# An antibody against an Actinomadura lipoyl domain

The binder covers a surface of short strands and loops on a lipoyl domain-containing protein from Actinomadura, where small hydrophobic side chains lie among charged ones. The binder is an antibody Fv. All structures and binding outcomes here are computed estimates, and none has been measured.

Target: MESALVPLVVPQLGTAMDEVAVSRWLVQVGDAVRRGDPVVEIEAAKATSELEAPVDGVVTAIHVAEDAEIEVGQLLAEFEDRS

Starting design: VH: QVQLVQSGAEVKKPGSSVKVSCKASGGTSDYSTIGWVRQAPGQGLEWVGSVFPTLDVTNYARKFQGRVTITADKSSNIAYMELTSLRFEDTAVYYCARSDFDFDKSGGRSGFSPMEVWGQGTTVTVSS VL: QSALTQPPSASGSPGQSVTISCTGTYNNIGRFDFVSWYQQHAGKVPKLMIFEVSNRPSGVPDRFSGSKSGNTASLTVSGLQAEDEADYYCSSKDTRIQEYVFGGGTKLTVL

In silico complex, binder last:
């Protein structure tokens, strides 16, 4: 059985996207996640946002370390949909 | 009705290695993690690391990074923990424990599953 | 040095209530509901008593309850019985380092 990999990418958070970074990963590769649950905190312009799991499934990859600077559209993580 | 059965007690010399096995019986799940927890004589519980067999993903406590290897053979339902460069302080009972995540059960937090099923423990004694 | 701080001992008489505390940080207790409690009788394997702060697995008596306030979790054993004499460990997942962590344990004595 093959499941599609679902990406989590950096969304547009505002008009100025310099100094955007991963603040903290809330999950690790191999963790089961529920759609809508927070998986990563990112910091932009000294404000913290949480990004959410896009599916019920398992974290299959994390591509960006904590404190790494990131930009809109950058791939952060991948998930295997449980279906 | 899941049971975890561990390999027998080991007596080892300092500087050697030990490999403990943990066989699961009574069921399998694609969302199961096998954790390893040790307890030195008269001391508390200490997490060593874990493996997620479905993706062959491991996590190790930083204290053990570089000396521990945790593996799983999904086809046989056996997980292994190998600890190298043994010291007297590694004398402990080593437990395996299984955590399951159930998407169909209400509750259950993303990123967390408790260690509900425990093996009987394997005593490892490091002595010269 | 345990990542979660528990009192080393607690005691009570049969029928009383005893509360065991478990103090950590925002990253390991405060942010998420990842706290579990394990009971270990002398010479026995640990047994899960509470998970997700306050949930009981099937078969655990309802006189065992859990709660959390800020960075401190609590296990309360009400209607204390002789068989409750055991070591009790809290545990959680530290989301900053992605490690499971345990408290140092509390020896509960039933007087």
């Amino acid at each position: 059985m093959e499941s599609a990999l679902v990406p989590l990418v950096v969304p547009q958070l505002g008009t100025a996207m310099d100094e955007v970074a991963v603040s903290r990963w809330l999950v690790q590769v191999g963790d089961a996640v529920r759609r809508g649950d927070p998986v990563v905190e990112i910091e932009a312009a000294k404000a913290t946002s949480e990004l959410e799991a896009p599916v019920d499934g398992v974290v299959t990859a994390i591509h960006v370390a904590e404190d790494a600077e990131i930009e809109v559209g950058q791939l952060l993580a991948e998930f295997e949909d449980r279906s | 009705q899941v049971q975890l059965v561990q390999s027998g007690a080991e007596v080892k010399k300092p500087g050697s290695s030990v490999k403990v096995s943990c066989k699961a019986s009574g069921g399998t799940s694609d969302y199961s993690t096998i954790g390893w927890v040790r307890q030195a004589p008269g001391q508390g519980l200490e997490w060593v690391g874990s493996v997620f067999p479905t993706l062959d993903v491991t996590n190790y406590a930083r204290k053990f990074q570089g000396r521990v290897t945790i593996t799983a053979d999904k086809s046989s339902n056996i997980a292994y923990m190998e600890l190298t460069s043994l010291r007297f302080e590694d004398t402990a009972v080593y437990y395996c424990a299984r955590s399951d995540f159930d998407f169909d059960k209400s509750g259950g937090r993303s990123g967390f599953s408790p260690m509900e099923v425990w093996g009987q423990g394997t005593t490892v004694t490091v002595s010269s | 040095q345990s990542a979660l701080t528990q009192p080393p001992s607690a005691s009570g008489s049969p029928g009383q209530s005893v509360t065991i505390s478990c103090t950590g940080t925002y990253n390991n207790i405060g942010r998420f509901d990842f706290v579990s409690w394990y009971q270990q009788h002398a010479g026995k394997v640990p047994k899960l008593m509470i998970f997700e702060v306050s949930n009981r697995p099937s078969g655990v008596p309802d006189r065992f309850s859990g709660s959390k306030s800020g960075n401190t979790a609590s296990l309360t054993v009400s209607g204390l019985q002789a068989e409750d004499e055991a070591d009790y460990y809290c545990s959680s997942k530290d989301t900053r380092i992605q490690e499971y962590v345990f408290g140092g344990g509390t020896k509960l004595t039933v007087l």

H: and L: mark the binder's heavy and light chains, and residues without a prefix belong to the target. Numbering is sequential along each chain. Each trial modifies the parent sequence, meaning the best design so far.

## The patch from Arg24 to Pro38

If the binder carried H:Val57→Leu and L:Phe32→Tyr, would it bind more strongly? No, predicted binding stays about the same, and neither substitution is kept. In CDR-H2, the longer leucine still touches Val29 and also reaches Gly30, while H:Phe52 loses Gly30. In CDR-L1, tyrosine rests on Leu26 as phenylalanine does. Gains and losses may simply cancel.

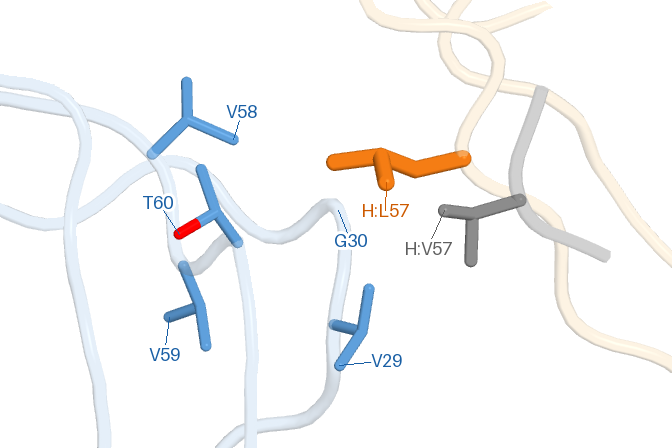
H:Val57→Leu near Val29 and Gly30, with the old side chain gray, the new one orange and target residues blue. Dashes in these pictures mark polar contacts in a single prediction; the text goes by what most predictions agree on, which may be fewer bonds.

Do H:Val57→Ala, H:Ser110→Pro and L:Arg96→Asp disrupt association with the target? No, association is predicted to improve, and this becomes the parent sequence. Alanine is enough to touch Val29. Proline, in CDR-H3, gives up serine's hydrogen bonds to Arg34 and Asp37 and lies against Asp37 and Pro38. In CDR-L3, an arginine that grazes Arg24 becomes an aspartate that forms a salt bridge with it. Replacing like charge with opposite charge plausibly helps, though the three substitutions share the credit.

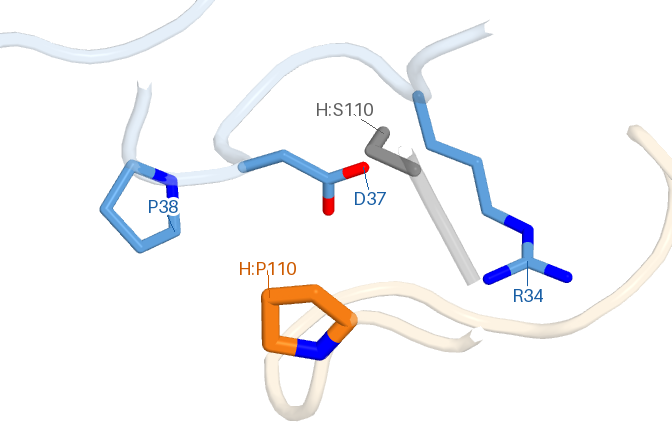
H:Ser110→Pro near Arg34, Asp37 and Pro38, with the old binder laid onto the new pose.

## Arg82 and the opposite rim

Does the variant with H:Tyr31→Asn, H:Asp104→Thr and L:Thr95→Lys outperform the parent sequence? No, it is predicted to underperform. In CDR-H1, tyrosine lies against Val58 and Arg82, whereas asparagine only hydrogen-bonds to Arg82. H:Thr104 loses the aspartate's faint contact with Arg82. L:Lys95 gains a salt bridge with Asp31 and a hydrogen bond to the Leu26 backbone, but these polar gains apparently do not cover the losses.

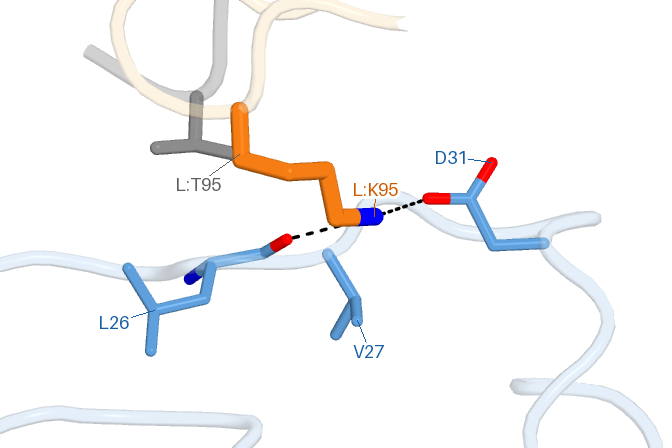
L:Thr95→Lys near Leu26, Val27 and Asp31.

Is the binder worse after H:Tyr31→Glu and H:Phe103→Thr? Yes, its predicted binding is worse. Glutamate pairs with Arg82 but leaves Val58. The CDR-H3 phenylalanine spans Ala32, Asp56, Gly57 and Arg82, while the small threonine makes no lasting contact. A salt bridge seems a poor trade for the surface that these rings cover.

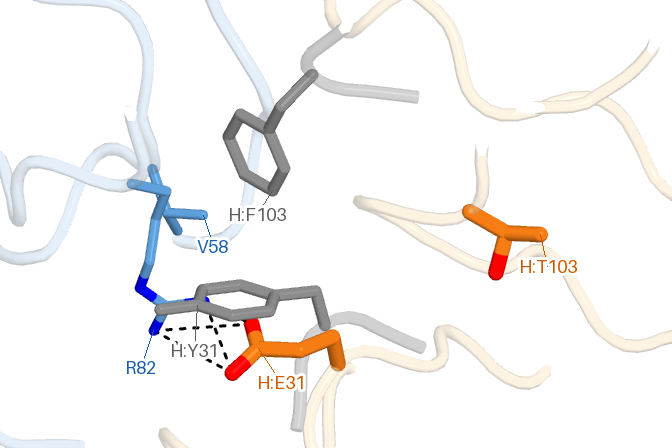
H:Phe103→Thr and H:Tyr31→Glu with Val58 and Arg82, the old binder laid onto the new pose.

## The light-chain loops along Arg24 to Val27

Would H:Ser106→Thr and L:Gln98→Asn strengthen binding? No, predicted binding weakens sharply. Neither residue at H:106 holds a contact. In CDR-L3, asparagine keeps glutamine's hydrogen bond to the Trp25 backbone but no longer reaches Val27. That lost nonpolar contact may matter, although the contacts hardly explain so large a drop.

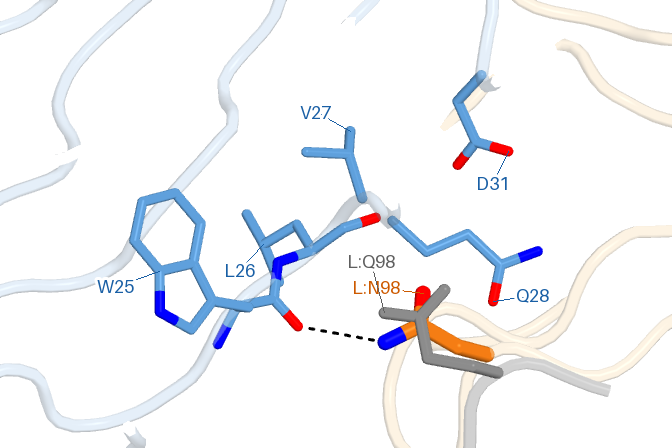
L:Gln98→Asn near Trp25, Leu26 and Val27.

Do H:Asp104→Leu, L:Phe32→Glu and L:Asp96→Glu disrupt association? Yes, severely: the prediction yields no reliable complex. In the parent sequence, H:Asp104 brushes Arg82, L:Phe32 lies on Leu26 and Pro38, and L:Asp96 pairs with Arg24. Putting a charge against hydrophobic residues is a likely cost, but without a trustworthy structure the cause stays open.

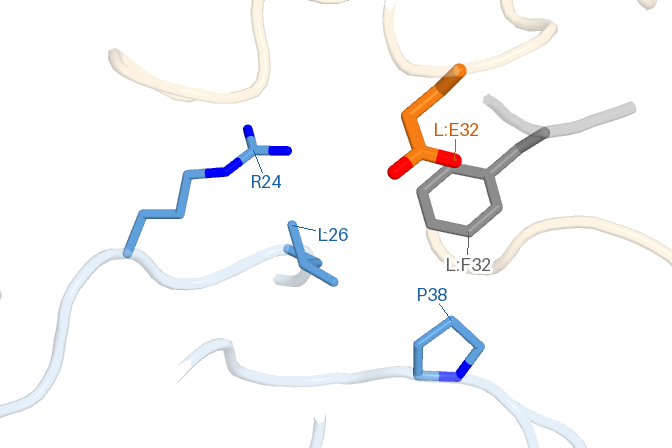
L:Phe32→Glu with Arg24, Leu26 and Pro38.

Does the variant with L:Asn27→Leu and L:Phe32→His outperform the parent sequence? No, it is predicted to do far worse, and its placement on the target is uncertain. Leucine's side chain cannot reproduce the hydrogen bond from CDR-L1 to Arg24, and histidine offers Leu26 and Pro38 a smaller, more polar ring. Either could be responsible.

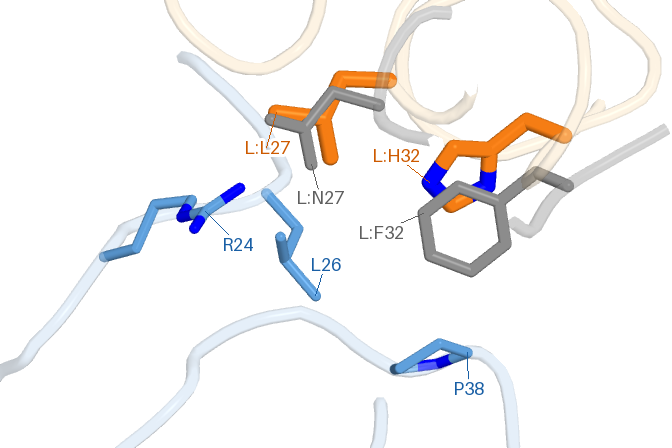
L:Phe32→His and L:Asn27→Leu with Arg24, Leu26 and Pro38.

Is the binder worse after L:Gln98→Leu and L:Tyr100→Gln? No, it is predicted to bind better, and both substitutions enter the parent sequence. Leucine trades glutamine's contacts with Trp25 and Val27 for packing against Leu26, and nearby L:Lys93 gains a hydrogen bond to the Leu26 backbone. Given the asparagine result, nonpolar contact may count for more here than the bond to Trp25. L:100 has no stable contact in either form, though an indirect effect is possible.

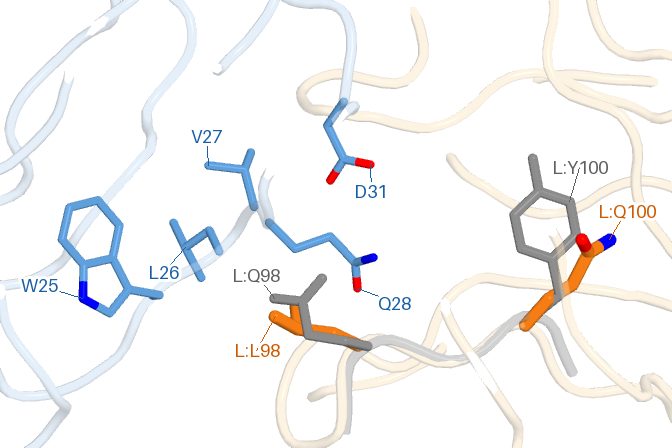
L:Gln98→Leu and L:Tyr100→Gln with target residues Trp25 to Gln28 and Asp31.

## CDR-H2 over Val58 and Thr60

With H:Phe52→Leu and H:Leu55→Tyr, would binding get stronger? No, it is expected to weaken. Phenylalanine covers Gly30 and Val58, which leucine only skims. Tyrosine moves from the Thr60 contact of H:Leu55 to Val58 and Glu80, and H:Asp104 loses a salt bridge with Arg82. A flat ring probably suits the backbone exposed at Gly30.

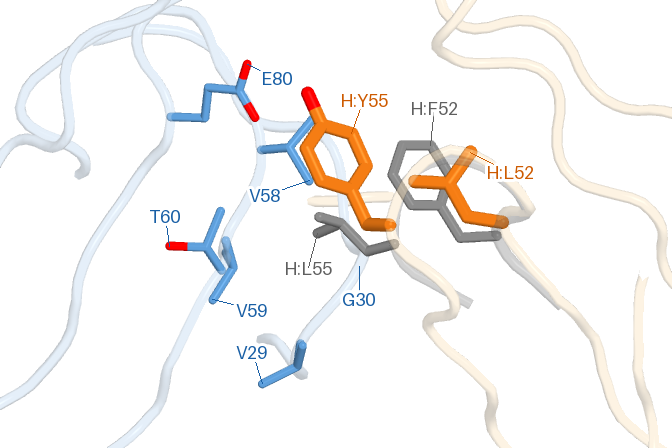
H:Leu55→Tyr and H:Phe52→Leu with Gly30, Val58, Thr60 and Glu80.

Do H:Leu55→Tyr, H:Lys105→Arg and L:Thr95→Val disrupt association? Yes, modelled association is much weaker. Tyrosine keeps Thr60 and hydrogen-bonds to Glu80, and valine firms up a faint contact with Leu26. However, H:105 loses its backbone hydrogen bond to Arg34, H:Phe101 leaves Val33, and H:Phe103 leaves Ala32 and Gly57. CDR-H3 appears to loosen. Tyrosine is a suspect, since it also features in the previous trial.

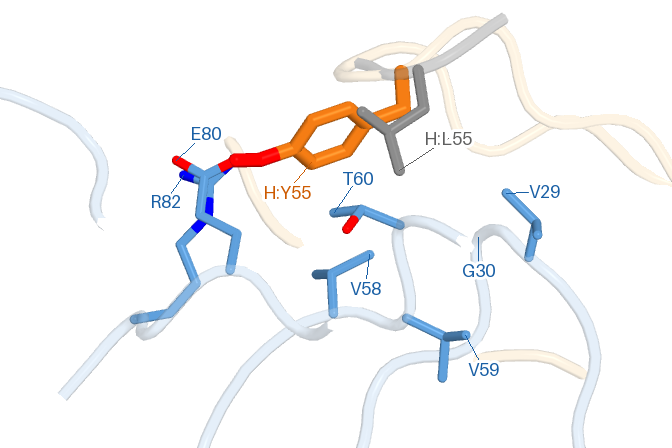
H:Leu55→Tyr near Val58, Thr60 and Glu80.

## CDR-H3 and its neighbours around Ala32 to Arg34

Does the variant with H:Tyr31→Arg, H:Arg109→Phe, H:Gly111→Leu and L:Asn27→Ser outperform the parent sequence? No, it falls far behind in prediction, with no dependable binding arrangement. The original residues contact Val58 and Arg82, Asp37, Ala32, and Arg24, respectively. H:Gly111 bonds backbone to backbone with Ala32, so leucine may crowd that close approach, and H:Arg31 may repel Arg82. These effects cannot be separated.

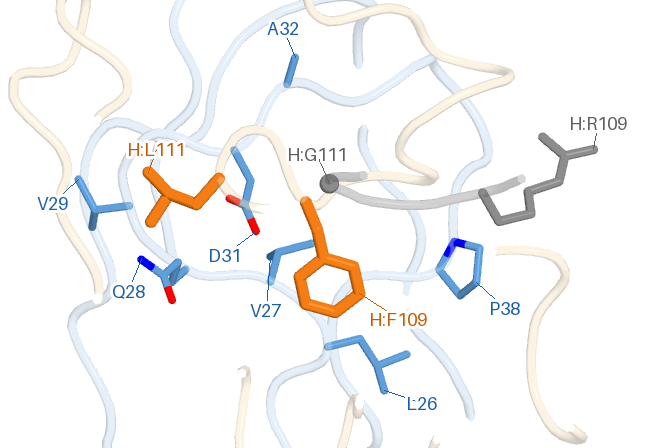
H:Arg109→Phe and H:Gly111→Leu with Asp31, Ala32 and Pro38, the variant laid onto the parent's pose.

Is the binder worse after H:Lys105→Arg, H:Ser106→Thr, H:Arg109→Gly and L:Thr95→Val? No, predicted binding improves, and all four join the parent sequence. H:Arg105 retains the backbone bond to Arg34, H:Thr106 grazes Arg34 as serine does, and L:Val95 settles against Leu26. Glycine gives up a salt bridge with Asp37, perhaps letting the loop relax, though the contacts do not establish this. The other three substitutions have all appeared in much weaker variants, so a substitution cannot be judged apart from its companions.

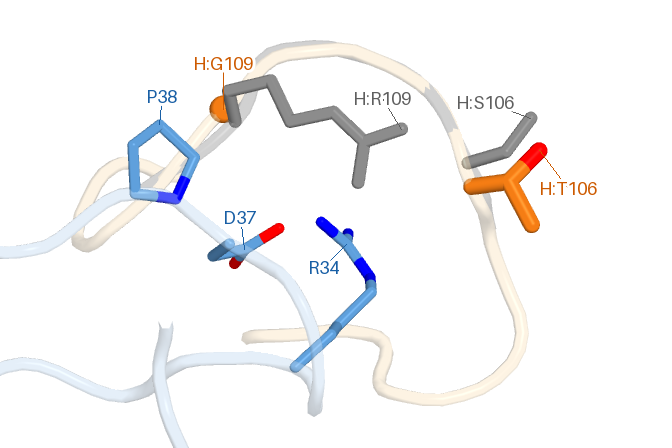
H:Arg109→Gly and H:Ser106→Thr with Arg34, Asp37 and Pro38.

If the binder carried H:Phe52→Ile and L:Val95→Thr, would it bind more strongly? No, computed binding becomes much weaker. Isoleucine keeps Gly30 but loses Val58, and the more polar threonine only brushes Leu26. H:Leu55 also leaves Thr60, and H:Phe101 leaves Val33. As with leucine at H:52, an aliphatic side chain seems unable to replace the ring.

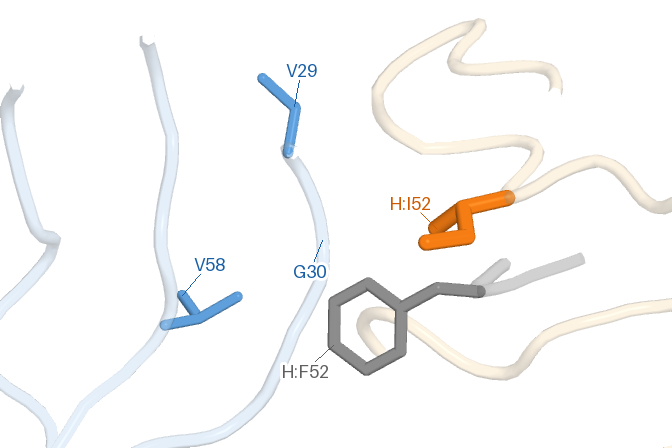
H:Phe52→Ile near Val29, Gly30 and Val58.

Do H:Phe103→Ile and H:Gly109→Arg disrupt association? Yes, the predicted disruption is large. Phenylalanine touches Ala32, Val33, Asp56, Gly57 and Arg82, but isoleucine retains only Asp56. The restored arginine fails to regain Asp37, and H:Phe101 and H:Asp102 lose hold of Arg34. Since earlier parents tolerate H:Arg109, the missing ring is the likelier cause.

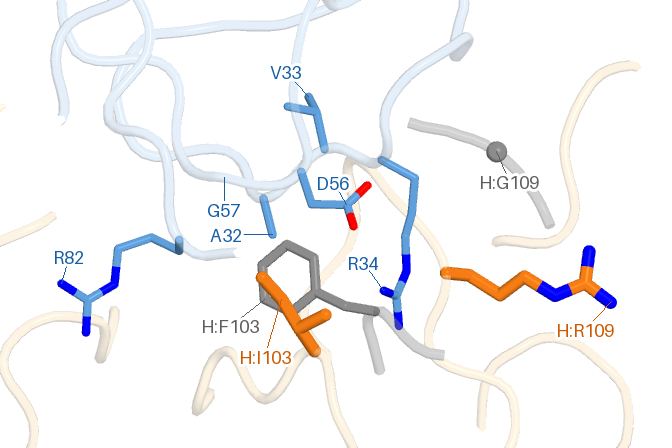
H:Phe103→Ile and H:Gly109→Arg with Ala32, Val33, Arg34, Asp56, Gly57 and Arg82.

Does the variant with H:Gly107→Leu, H:Gly111→Ser, L:Arg31→His and L:Asp96→Gln outperform the parent sequence? No, it is predicted to underperform by a wide margin. The glycines' backbone bonds to Arg34 and Ala32 disappear. In CDR-L1, histidine offers a hydrogen bond to Glu50 in place of arginine's salt bridges with Glu41 and Glu50 and its packing on Leu26. Glutamine loses the salt bridge with Arg24. Both loop fit and charge pairing probably suffer.

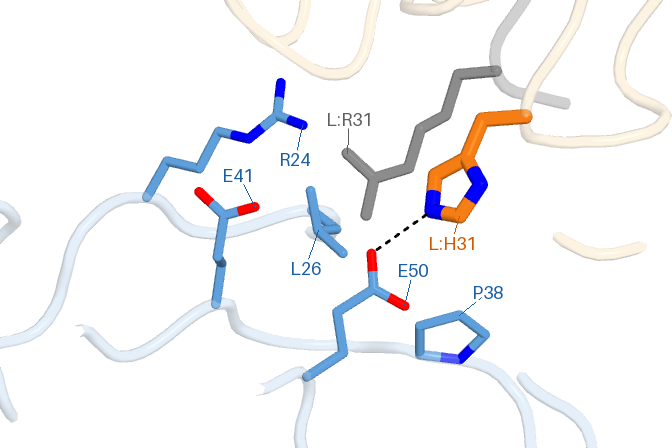
L:Arg31→His with Arg24, Leu26, Glu41 and Glu50.

Is the binder worse after H:Phe101→Ile, H:Gly107→Phe and L:Lys93→Asn? Yes, it is predicted to be far worse, and no credible complex emerges. In the parent sequence, H:Phe101 lies along Ala32, Val33 and Arg34, H:Gly107 bonds to Arg34 through its backbone, and L:Lys93 of CDR-L3 engages Asp31 and the Leu26 backbone. Losing a ring, crowding a glycine site and removing a charge could each contribute.

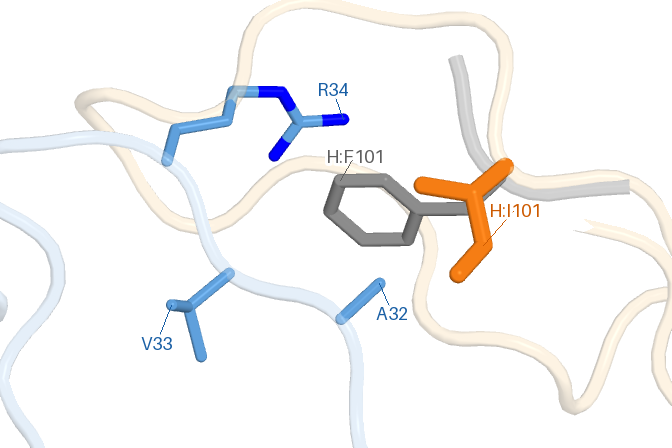
H:Phe101→Ile with Ala32, Val33 and Arg34, the variant laid onto the parent's pose.

## The interface as a whole

The best design comes from the twelfth trial and is predicted to bind far better than the start, with a confidently modelled interface. It carries H:Val57→Ala, H:Lys105→Arg, H:Ser106→Thr, H:Arg109→Gly, H:Ser110→Pro, L:Thr95→Val, L:Arg96→Asp, L:Gln98→Leu and L:Tyr100→Gln.

Final design: VH: QVQLVQSGAEVKKPGSSVKVSCKASGGTSDYSTIGWVRQAPGQGLEWVGSVFPTLDATNYARKFQGRVTITADKSSNIAYMELTSLRFEDTAVYYCARSDFDFDRTGGGPGFSPMEVWGQGTTVTVSS VL: QSALTQPPSASGSPGQSVTISCTGTYNNIGRFDFVSWYQQHAGKVPKLMIFEVSNRPSGVPDRFSGSKSGNTASLTVSGLQAEDEADYYCSSKDVDILEQVFGGGTKLTVL

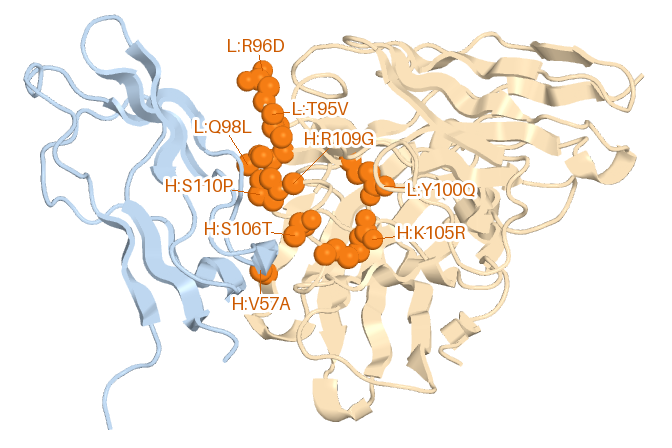
The final complex, with the target pale blue, the binder pale orange and side chains that differ from the start as orange spheres.

Every trial combines substitutions, so preferences at single positions are inferences. The predictions favor aromatic rings at H:101 and H:103 over Ala32 to Arg34 and Gly57, at H:52 and H:31 around Val58, and at L:32 by Pro38. They favor aliphatic residues at L:95 and L:98 against Leu26, leucine at H:55 against Thr60, and proline at H:110 by Asp37. Glycines at H:107 and H:111 appear to let the backbone approach Arg34 and Ala32.

Among polar contacts, the predictions favor L:Asp96 and L:Asn27 facing Arg24, L:Lys93 facing Asp31, and L:Arg31 facing Glu41 and Glu50. They argue against shrinking the rings, enlarging those glycines, placing tyrosine at H:55, or giving up broad packing to gain a salt bridge.